User: The target is an OmpH family outer membrane protein from Negativicutes, possibly one domain of it: MKKLIATLMTAATLTFGVSATTFAAPQATTATTATVAYINTQVILSSYPGIENIAKEISDKQIALQNSFNEQAKTLDEQARQDLQVKLNKELAEFENSKMEPVQKAIGKAIEKVAKANKVDSIVNSNMMVFGGKDLTDEVVKSLK
The starting antibody Fv is: VH: EVQLVESGGGLVQPKGSLKLSCAASGFTFSNSWMNWVRQAPGKGLEWVARILTKKLDYVTYYADSVKDRFTISRDDSQSMLYLQMNNLKTEDTAMYYCVREPFDYWGQGTSVTVSS VL: DIQMTQSPASLSASVGETVTITCRASGNVLKLLAWFQQKQGKSPQLLVYNADGLADGVPSRFSGSGSGTQYSLKINSLQPEDFGSYYCQHNLFVPFTFGGGTKLEIK

Structure prediction before any mutation:
């Protein structure tokens, strides 16, 4: 059985460099240390409003394309089947991207908003933090509501 | 160093009640999303309930099989997670695990047996 | 709800062999899929997160792969300590359902 392979860009390495705050050091009396926070991008994606419906739409599209392949392929030789499979795989990938692009954009905006509100220089995914940092996952989830 | 220690399991009759506890240490409990997962004897794993943090208004989620019978709660000042189980059924018989999201640390479990 | 179908239900293999366990979701789980190992009488332990991320302390002979609705756990060069049960779980949205499990027995 040939199946359509749909690959979603994972949120596993959603790392946003926020603009570094430029600090004046007029008397060299204050040094600003870079602050690093972390987020669990997997939890944020799973908490995105409507993610269940988005996943269903992608699944329904994949089923529809598989059915279309099965009908069209009945009269095709092997080369034409391969060409059709490539075409439909591309269509599925484009559909998935169109559904996920607004999600990724909204999450990126929420991360930027939360980073600014917390005056954080950098945010990394939680799996990259060995020690320290502030967990901003809840703030990002709240910002997405 | 992360530890989750469940307690409060035991033998209970159908329609009875039981409250499970989980003592957390080695991490900032108040920042963590917490879950209960259960495993019936000789069976697979079933997610039961989830509770979010204070910043997210302690929102709770339940599996359909336990909704309206079980209540997950937490006490952040004592680093405790709870599961109040009411109107127990024989199919609730299982080992109950306290789990930190994203499911990276599990307690050793506490056993609940519902039998007449 | 998304159902997770895991295969095989049981598997026997010799030390040094490579084995693969598969997991199918009834809908797209967007690579938010985890693998757990449970040894007899013990709690589950996380092996893989996000389909292909290896949890801390897990030997590199374990690897996860997949996307959409199909996922796999591969164990290269099987060791005696690898026997036990393996479960997949999606964590895209509640309920966080688990596969039925695979019991791995070492010959």
């Amino acid at each position: 059985m040939k199946k359509l392979i749909a690959t979603l860009m994972t949120a596993a390495t959603l790392t946003f460099g926020v603009s570094a705050t430029t600090f004046a050091a007029p008397q060299a009396t204050t040094a600003t240390t870079a602050t690093v926070a972390y987020i669990n991008t997997q939890v944020i994606l799973s908490s995105y409003p409507g993610i269940e419906n988005i996943a269903k739409e992608i699944s329904d599209k994949q089923i529809a394309l598989q059915n279309s392949f099965n009908e069209q392929a009945k009269t095709l030789d092997e080369q034409a089947r391969q060409d059709l499979q490539v075409k439909l795989n591309k269509e599925l990938a484009e559909f998935e991207n169109s559904k996920m692009e607004p999600v990724q954009k909204a999450i990126g905006k929420a991360i930027e908003k939360v980073a600014k509100a917390n005056k954080v220089d950098s945010i990394v995914n939680s799996n990259m933090m060995v020690f320290g940092g502030k967990d901003l996952t809840d703030e990002v989830v709240k910002s997405l509501k | 160093e992360v530890q989750l220690v469940e307690s409060g399991g035991g033998l209970v009759q159908p329609k009875g009640s039981l409250k499970l506890s989980c003592a957390a240490s080695g991490f900032t409990f108040s920042n963590s999303w917490m879950n209960w997962v259960r495993q019936a004897p000789g069976k697979g794993l079933e997610w039961v309930a989830r509770i979010l943090t204070k910043k997210l208004d302690y929102v709770t989620y339940y599996a359909d099989s336990v909704k309206d019978r079980f209540t997950i709660s937490r006490d952040d000042s004592q680093s405790m997670l709870y599961l109040q189980m009411n109107n127990l059924k024989t199919e609730d018989t299982a080992m109950y695990y306290c789990v930190r999201e994203p499911f990276d640390y599990w307690g050793q479990g506490t056993s609940v047996t519902v039998s007449s | 709800d998304i159902q997770m179908t895991q295969s095989p239900a049981s598997l026997s293999a010799s030390v040094g062999e490579t084995v693969t366990i598969t997991c199918r979701a009834s809908g797209n789980v967007l690579k938010l899929l985890a693998w757990f190992q449970q040894k007899q009488g013990k709690s589950p332990q996380l092996l893989v997160y996000n389909a292909d991320g290896l949890a801390d302390g897990v030997p590199s002979r374990f690897s996860g792969s997949g996307s959409g609705t199909q996922y796999s756990l591969k164990i290269n060069s099987l060791q005696p300590e690898d026997f036990g049960s393996y479960y997949c779980q999606h964590n895209l949205f509640v309920p966080f359902t688990f596969g039925g499990g695979t019991k791995l027995e070492i010959k």
Where does it sit?

Reply: On a mostly helical surface. Numbering each chain sequentially, the light chain meets target Q42 to S59 and N127, while the heavy chain meets target V43 and D138 to K142. All structures and outcomes here are model predictions, not experimental findings.

User: What about light Y49G with light L92P? Framework Y49 hydrogen-bonds to target N127, and L92 in CDR-L3 grazes target S46, I51 and A55.

Reply: This design is far inferior by the score, and the start stays. No reliable pose emerges. Glycine removes the bonding side chain and proline may distort the loop, so either could be responsible.

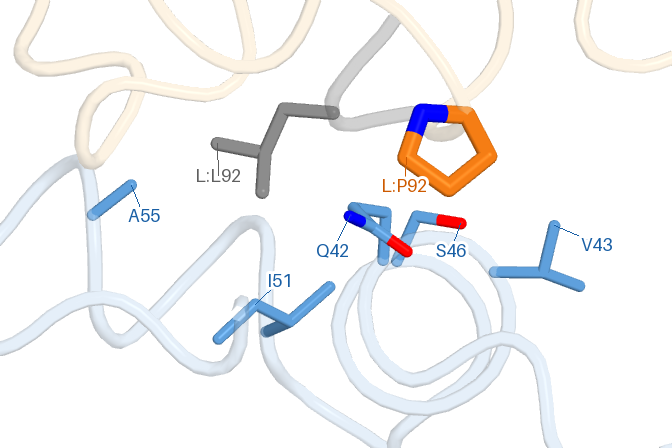
Light L92P overlaid on the earlier pose near target S46, I51 and A55, with the old side chain gray, the new orange and target residues blue. Here and below, any dashes link polar atoms that lie close in one sampled model; the discussion ignores those that don't recur across predictions.

User: And light L30Y with light L92N? L30 in CDR-L1 rests against target I51, which light L92 also brushes.

Reply: By the score it is far inferior to the start, with no dependable pose. Both swaps put polar groups near a hydrophobic residue, a plausible cost, but their effects can't be separated.

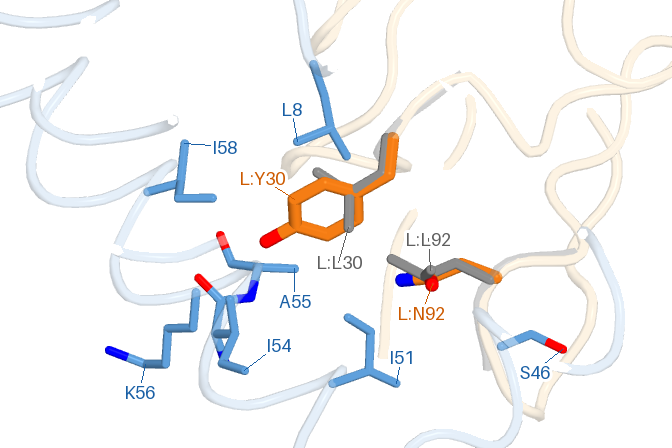
Light L30Y and L92N overlaid on the earlier pose near target I51, I54 and A55.

User: Light F93Y? This CDR-L3 phenylalanine lies against target E52.

Reply: The design is superior by the score and becomes the best design so far. Tyrosine keeps the same contact. Its hydroxyl may suit the charged surroundings, though no new hydrogen bond appears.

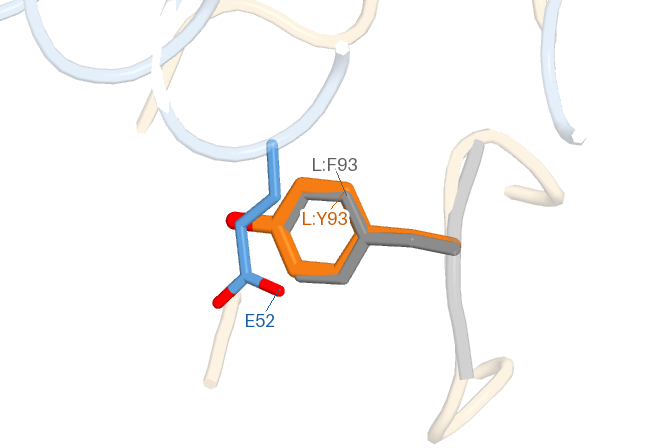
Light F93Y beside target E52.

User: Heavy P102T with light N28Y? P102 in CDR-H3 skims target N40 and Q42. N28 in CDR-L1 contacts target I58 and makes a backbone hydrogen bond to S59.

Reply: The pair is superior by the score, so both carry forward. Heavy T102 settles against target Q42, and heavy E101 gains contact with V43. Light Y28 keeps the backbone bond and spreads over target A6, I58, S59 and Q62. Broader packing may explain the gain, but neither swap can take sole credit.

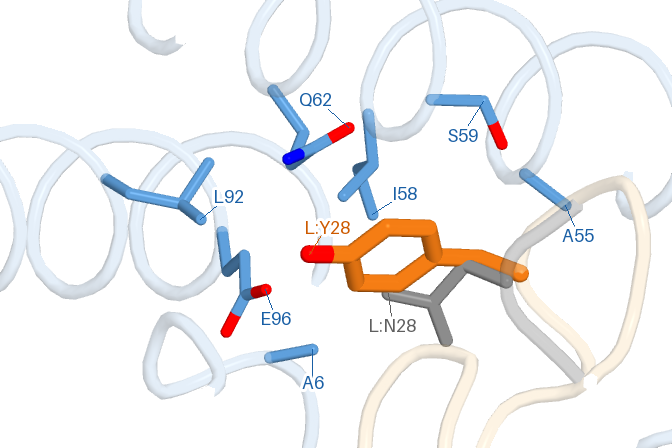
Light N28Y among target A6, I58, S59 and Q62.

User: Heavy E101Q with light L32P? E101 contacts target V43, and L32 in CDR-L1 nestles against target Q42, L45 and S46.

Reply: This is inferior by the score, and both are dropped. The pose moves: heavy Q101 only grazes target V43, and light P32 loses S46. Heavy T53 and T102 also lose packing. Proline may cover this helix poorly, though the lost charge could matter too.

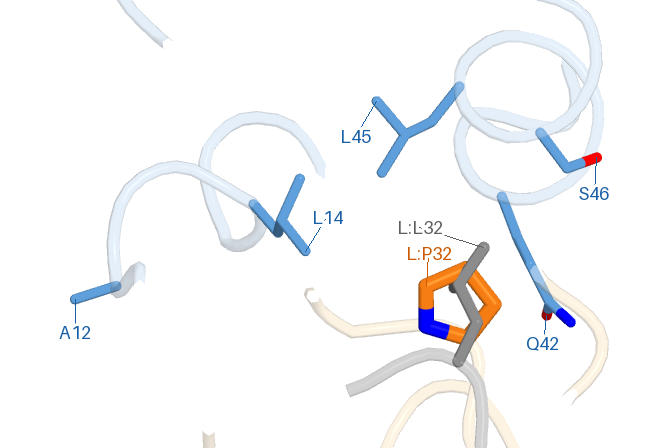
Light L32P near target Q42, L45 and S46.

User: Heavy K55S with light N50S? K55 in CDR-H2 lies along target D138 and E139, forming a salt bridge with E139. N50 in CDR-L2 contacts target Q42.

Reply: Superior by the score, this becomes the best design so far. Heavy S55 trades the salt bridge for a hydrogen bond to target D138 and a backbone one to K142. Light S50 only brushes target Q42, which light Y49 now packs against, and heavy E101 bonds to N40. The smaller side chains may jointly allow a closer fit.

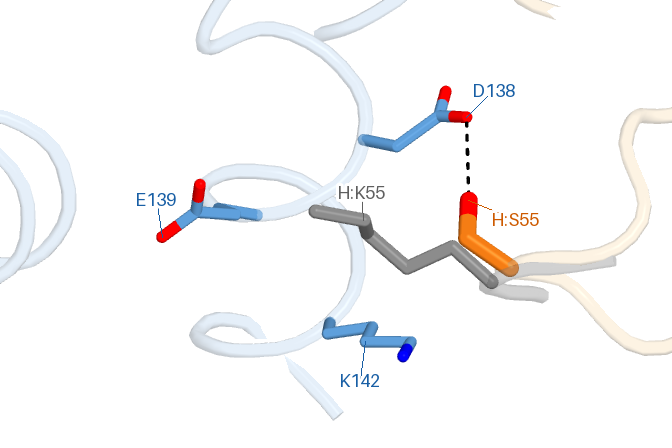
Heavy K55S beside target D138, E139 and K142.

User: Light D56S? This CDR-L2 aspartate just reaches target N127.

Reply: It is about level by the score and isn't kept. Serine has no lasting target contact, suggesting that this edge position contributes little.

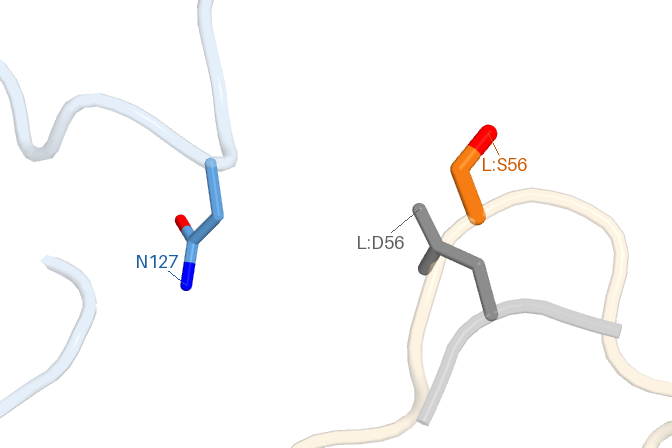
Light D56S near target N127.

User: Light L92M? The leucine has glancing contacts with target S46, I51 and A55.

Reply: The score rates it inferior to the best design so far, so leucine stays. Methionine packs against target I51, but heavy E101 loses its contact with V43. Leucine's branched shape may help seat the interface.

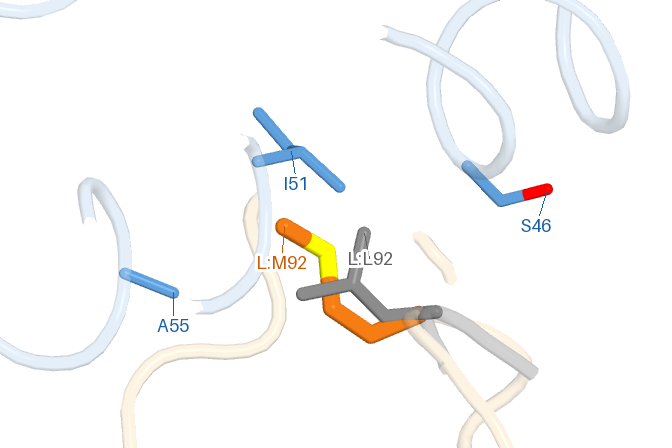
Light L92M near target S46, I51 and A55.

User: Heavy L56V with light G27D? L56 in CDR-H2 sits against target D138, V141 and K142, while G27 in CDR-L1 skims target S59.

Reply: The design is far inferior by the score and is set aside. Heavy V56 only grazes target D138 and K142, while light D27 still skims S59. Valine's shorter reach is a likely cause, though losing glycine's flexibility may contribute.

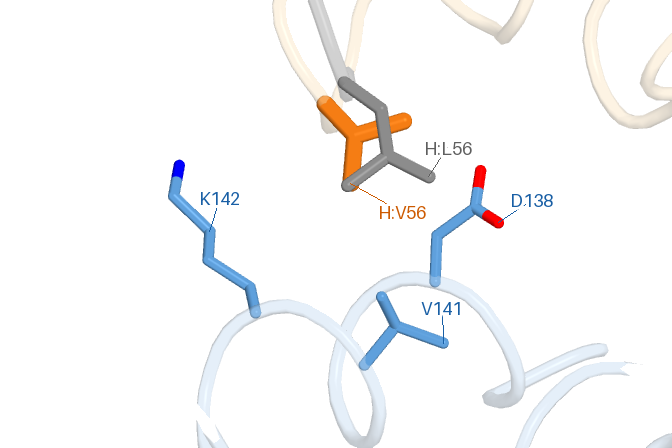
Heavy L56V beside target D138, V141 and K142.

User: Light G53I with light N91Q? G53 in CDR-L2 has no persistent target contact, and N91 in CDR-L3 brushes target Q42 and S46.

Reply: The score is about the same, and neither is kept. Light I53 grazes target N127, and light Q91 grazes only S46. Heavy E101 and T102 lose contacts with target N40, Q42 and V43, so the contacts don't explain the tie.

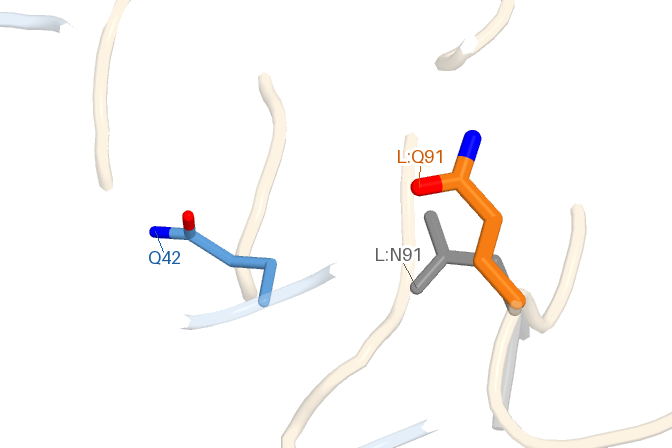
Light N91Q near target Q42.

User: Heavy N31S with light Y28N? N31 in CDR-H1 skims target D135. Y28 covers target I58, S59, Q62 and E96, hydrogen-bonding to E96 and, by a backbone bond, to S59.

Reply: They come out roughly even by the score, so the best design so far stands. Heavy S31 still skims target D135, and light N28 keeps only the backbone bond. The tyrosine's extra contacts may be dispensable, unless the serine compensates.

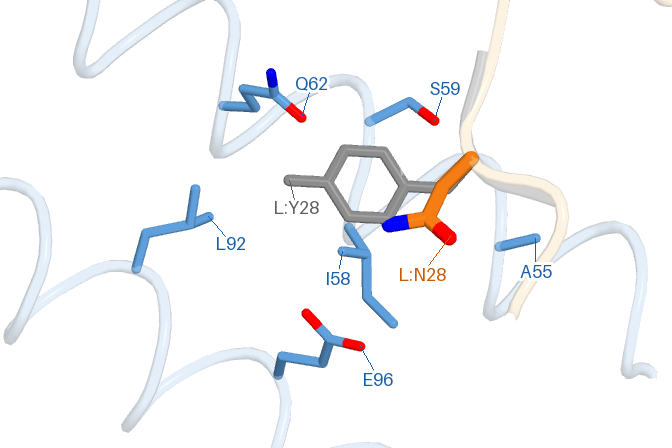
Light Y28N near target I58, S59, Q62 and E96.

User: Heavy L56P with light N91Q? The leucine packs against target D138, V141 and K142, and the asparagine brushes target Q42 and S46.

Reply: By the score this is far inferior, and it is discarded. The pose shifts, leaving heavy P56 just reaching target K145. Heavy S55 loses both hydrogen bonds and heavy T102 its packing, while light Q91 keeps the faint contacts. Since light N91Q was tolerated in another pairing, losing the leucine is the likelier cause.

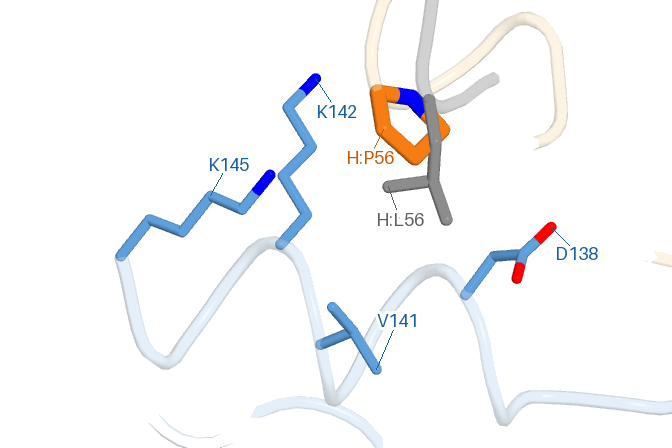
Heavy L56P near target D138, V141, K142 and K145.

User: Light L32K with light Y93Q? L32 lies against target Q42, L45 and S46, and Y93 against target E52.

Reply: The result is far inferior by the score, has no reliable pose and isn't kept. A charge beside target L45 and the loss of an aromatic ring could each be costly.

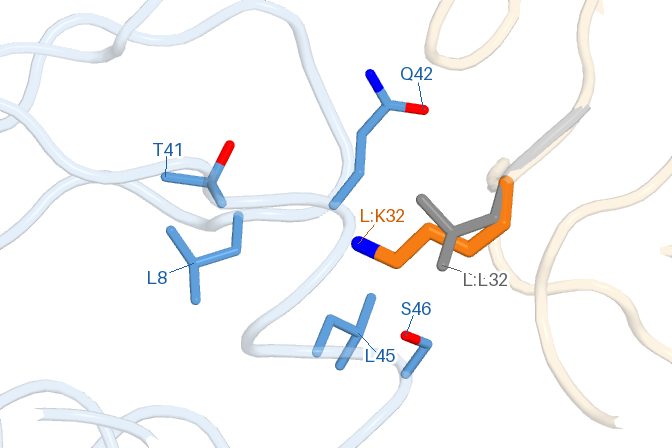
Light L32K overlaid on the earlier pose near target Q42, L45 and S46.

User: Light S50N with light L92K? S50 brushes target Q42, and L92 grazes target S46, I51 and A55.

Reply: This design is far inferior by the score and is dropped, with no trustworthy pose. Earlier designs tolerated asparagine at light 50, so suspicion falls on lysine's charge near hydrophobic target I51.

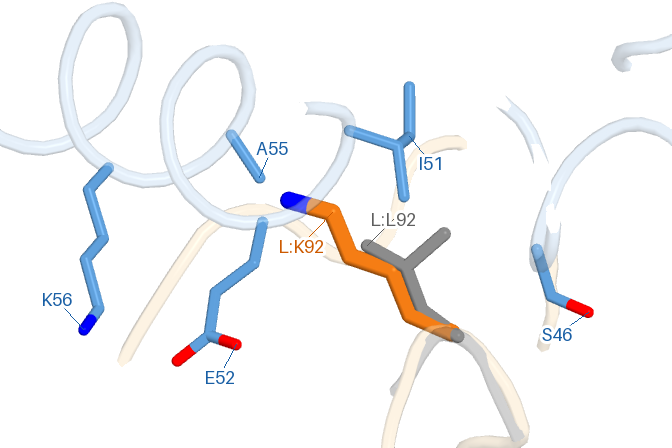
Light L92K overlaid on the earlier pose near target S46, I51 and A55.

User: Which design is best overall?

Reply: The one with heavy K55S and P102T plus light N28Y, N50S and F93Y. It is far superior to the start by the score, with a confidently predicted interface: VH: EVQLVESGGGLVQPKGSLKLSCAASGFTFSNSWMNWVRQAPGKGLEWVARILTKSLDYVTYYADSVKDRFTISRDDSQSMLYLQMNNLKTEDTAMYYCVRETFDYWGQGTSVTVSS VL: DIQMTQSPASLSASVGETVTITCRASGYVLKLLAWFQQKQGKSPQLLVYSADGLADGVPSRFSGSGSGTQYSLKINSLQPEDFGSYYCQHNLYVPFTFGGGTKLEIK

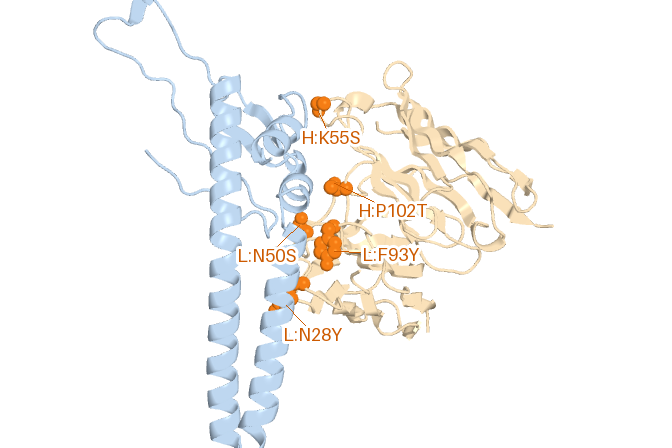
The final complex, with the target pale blue, the binder pale orange and side chains differing from the start as orange spheres.

User: What does this target want from a binder?

Reply: The predictions favor leucines on its hydrophobic patches: heavy L56 at target V141, light L32 at L45, and light L30 and L92 near I51 and A55. Only light L92 was swapped alone, so the evidence for the others comes from pairs.

Around them, they favor hydrogen-bonding side chains: heavy W33, T53 and S55 at target D138, heavy E101 and T102 at N40, and light Y49 at N127. Tyrosine is preferred to phenylalanine at light 93, against target E52, while light 28 appears to accept tyrosine or asparagine, both keeping the backbone bond to target S59.

They argue against proline, shorter or polar residues in place of those leucines, and even against methionine at light 92.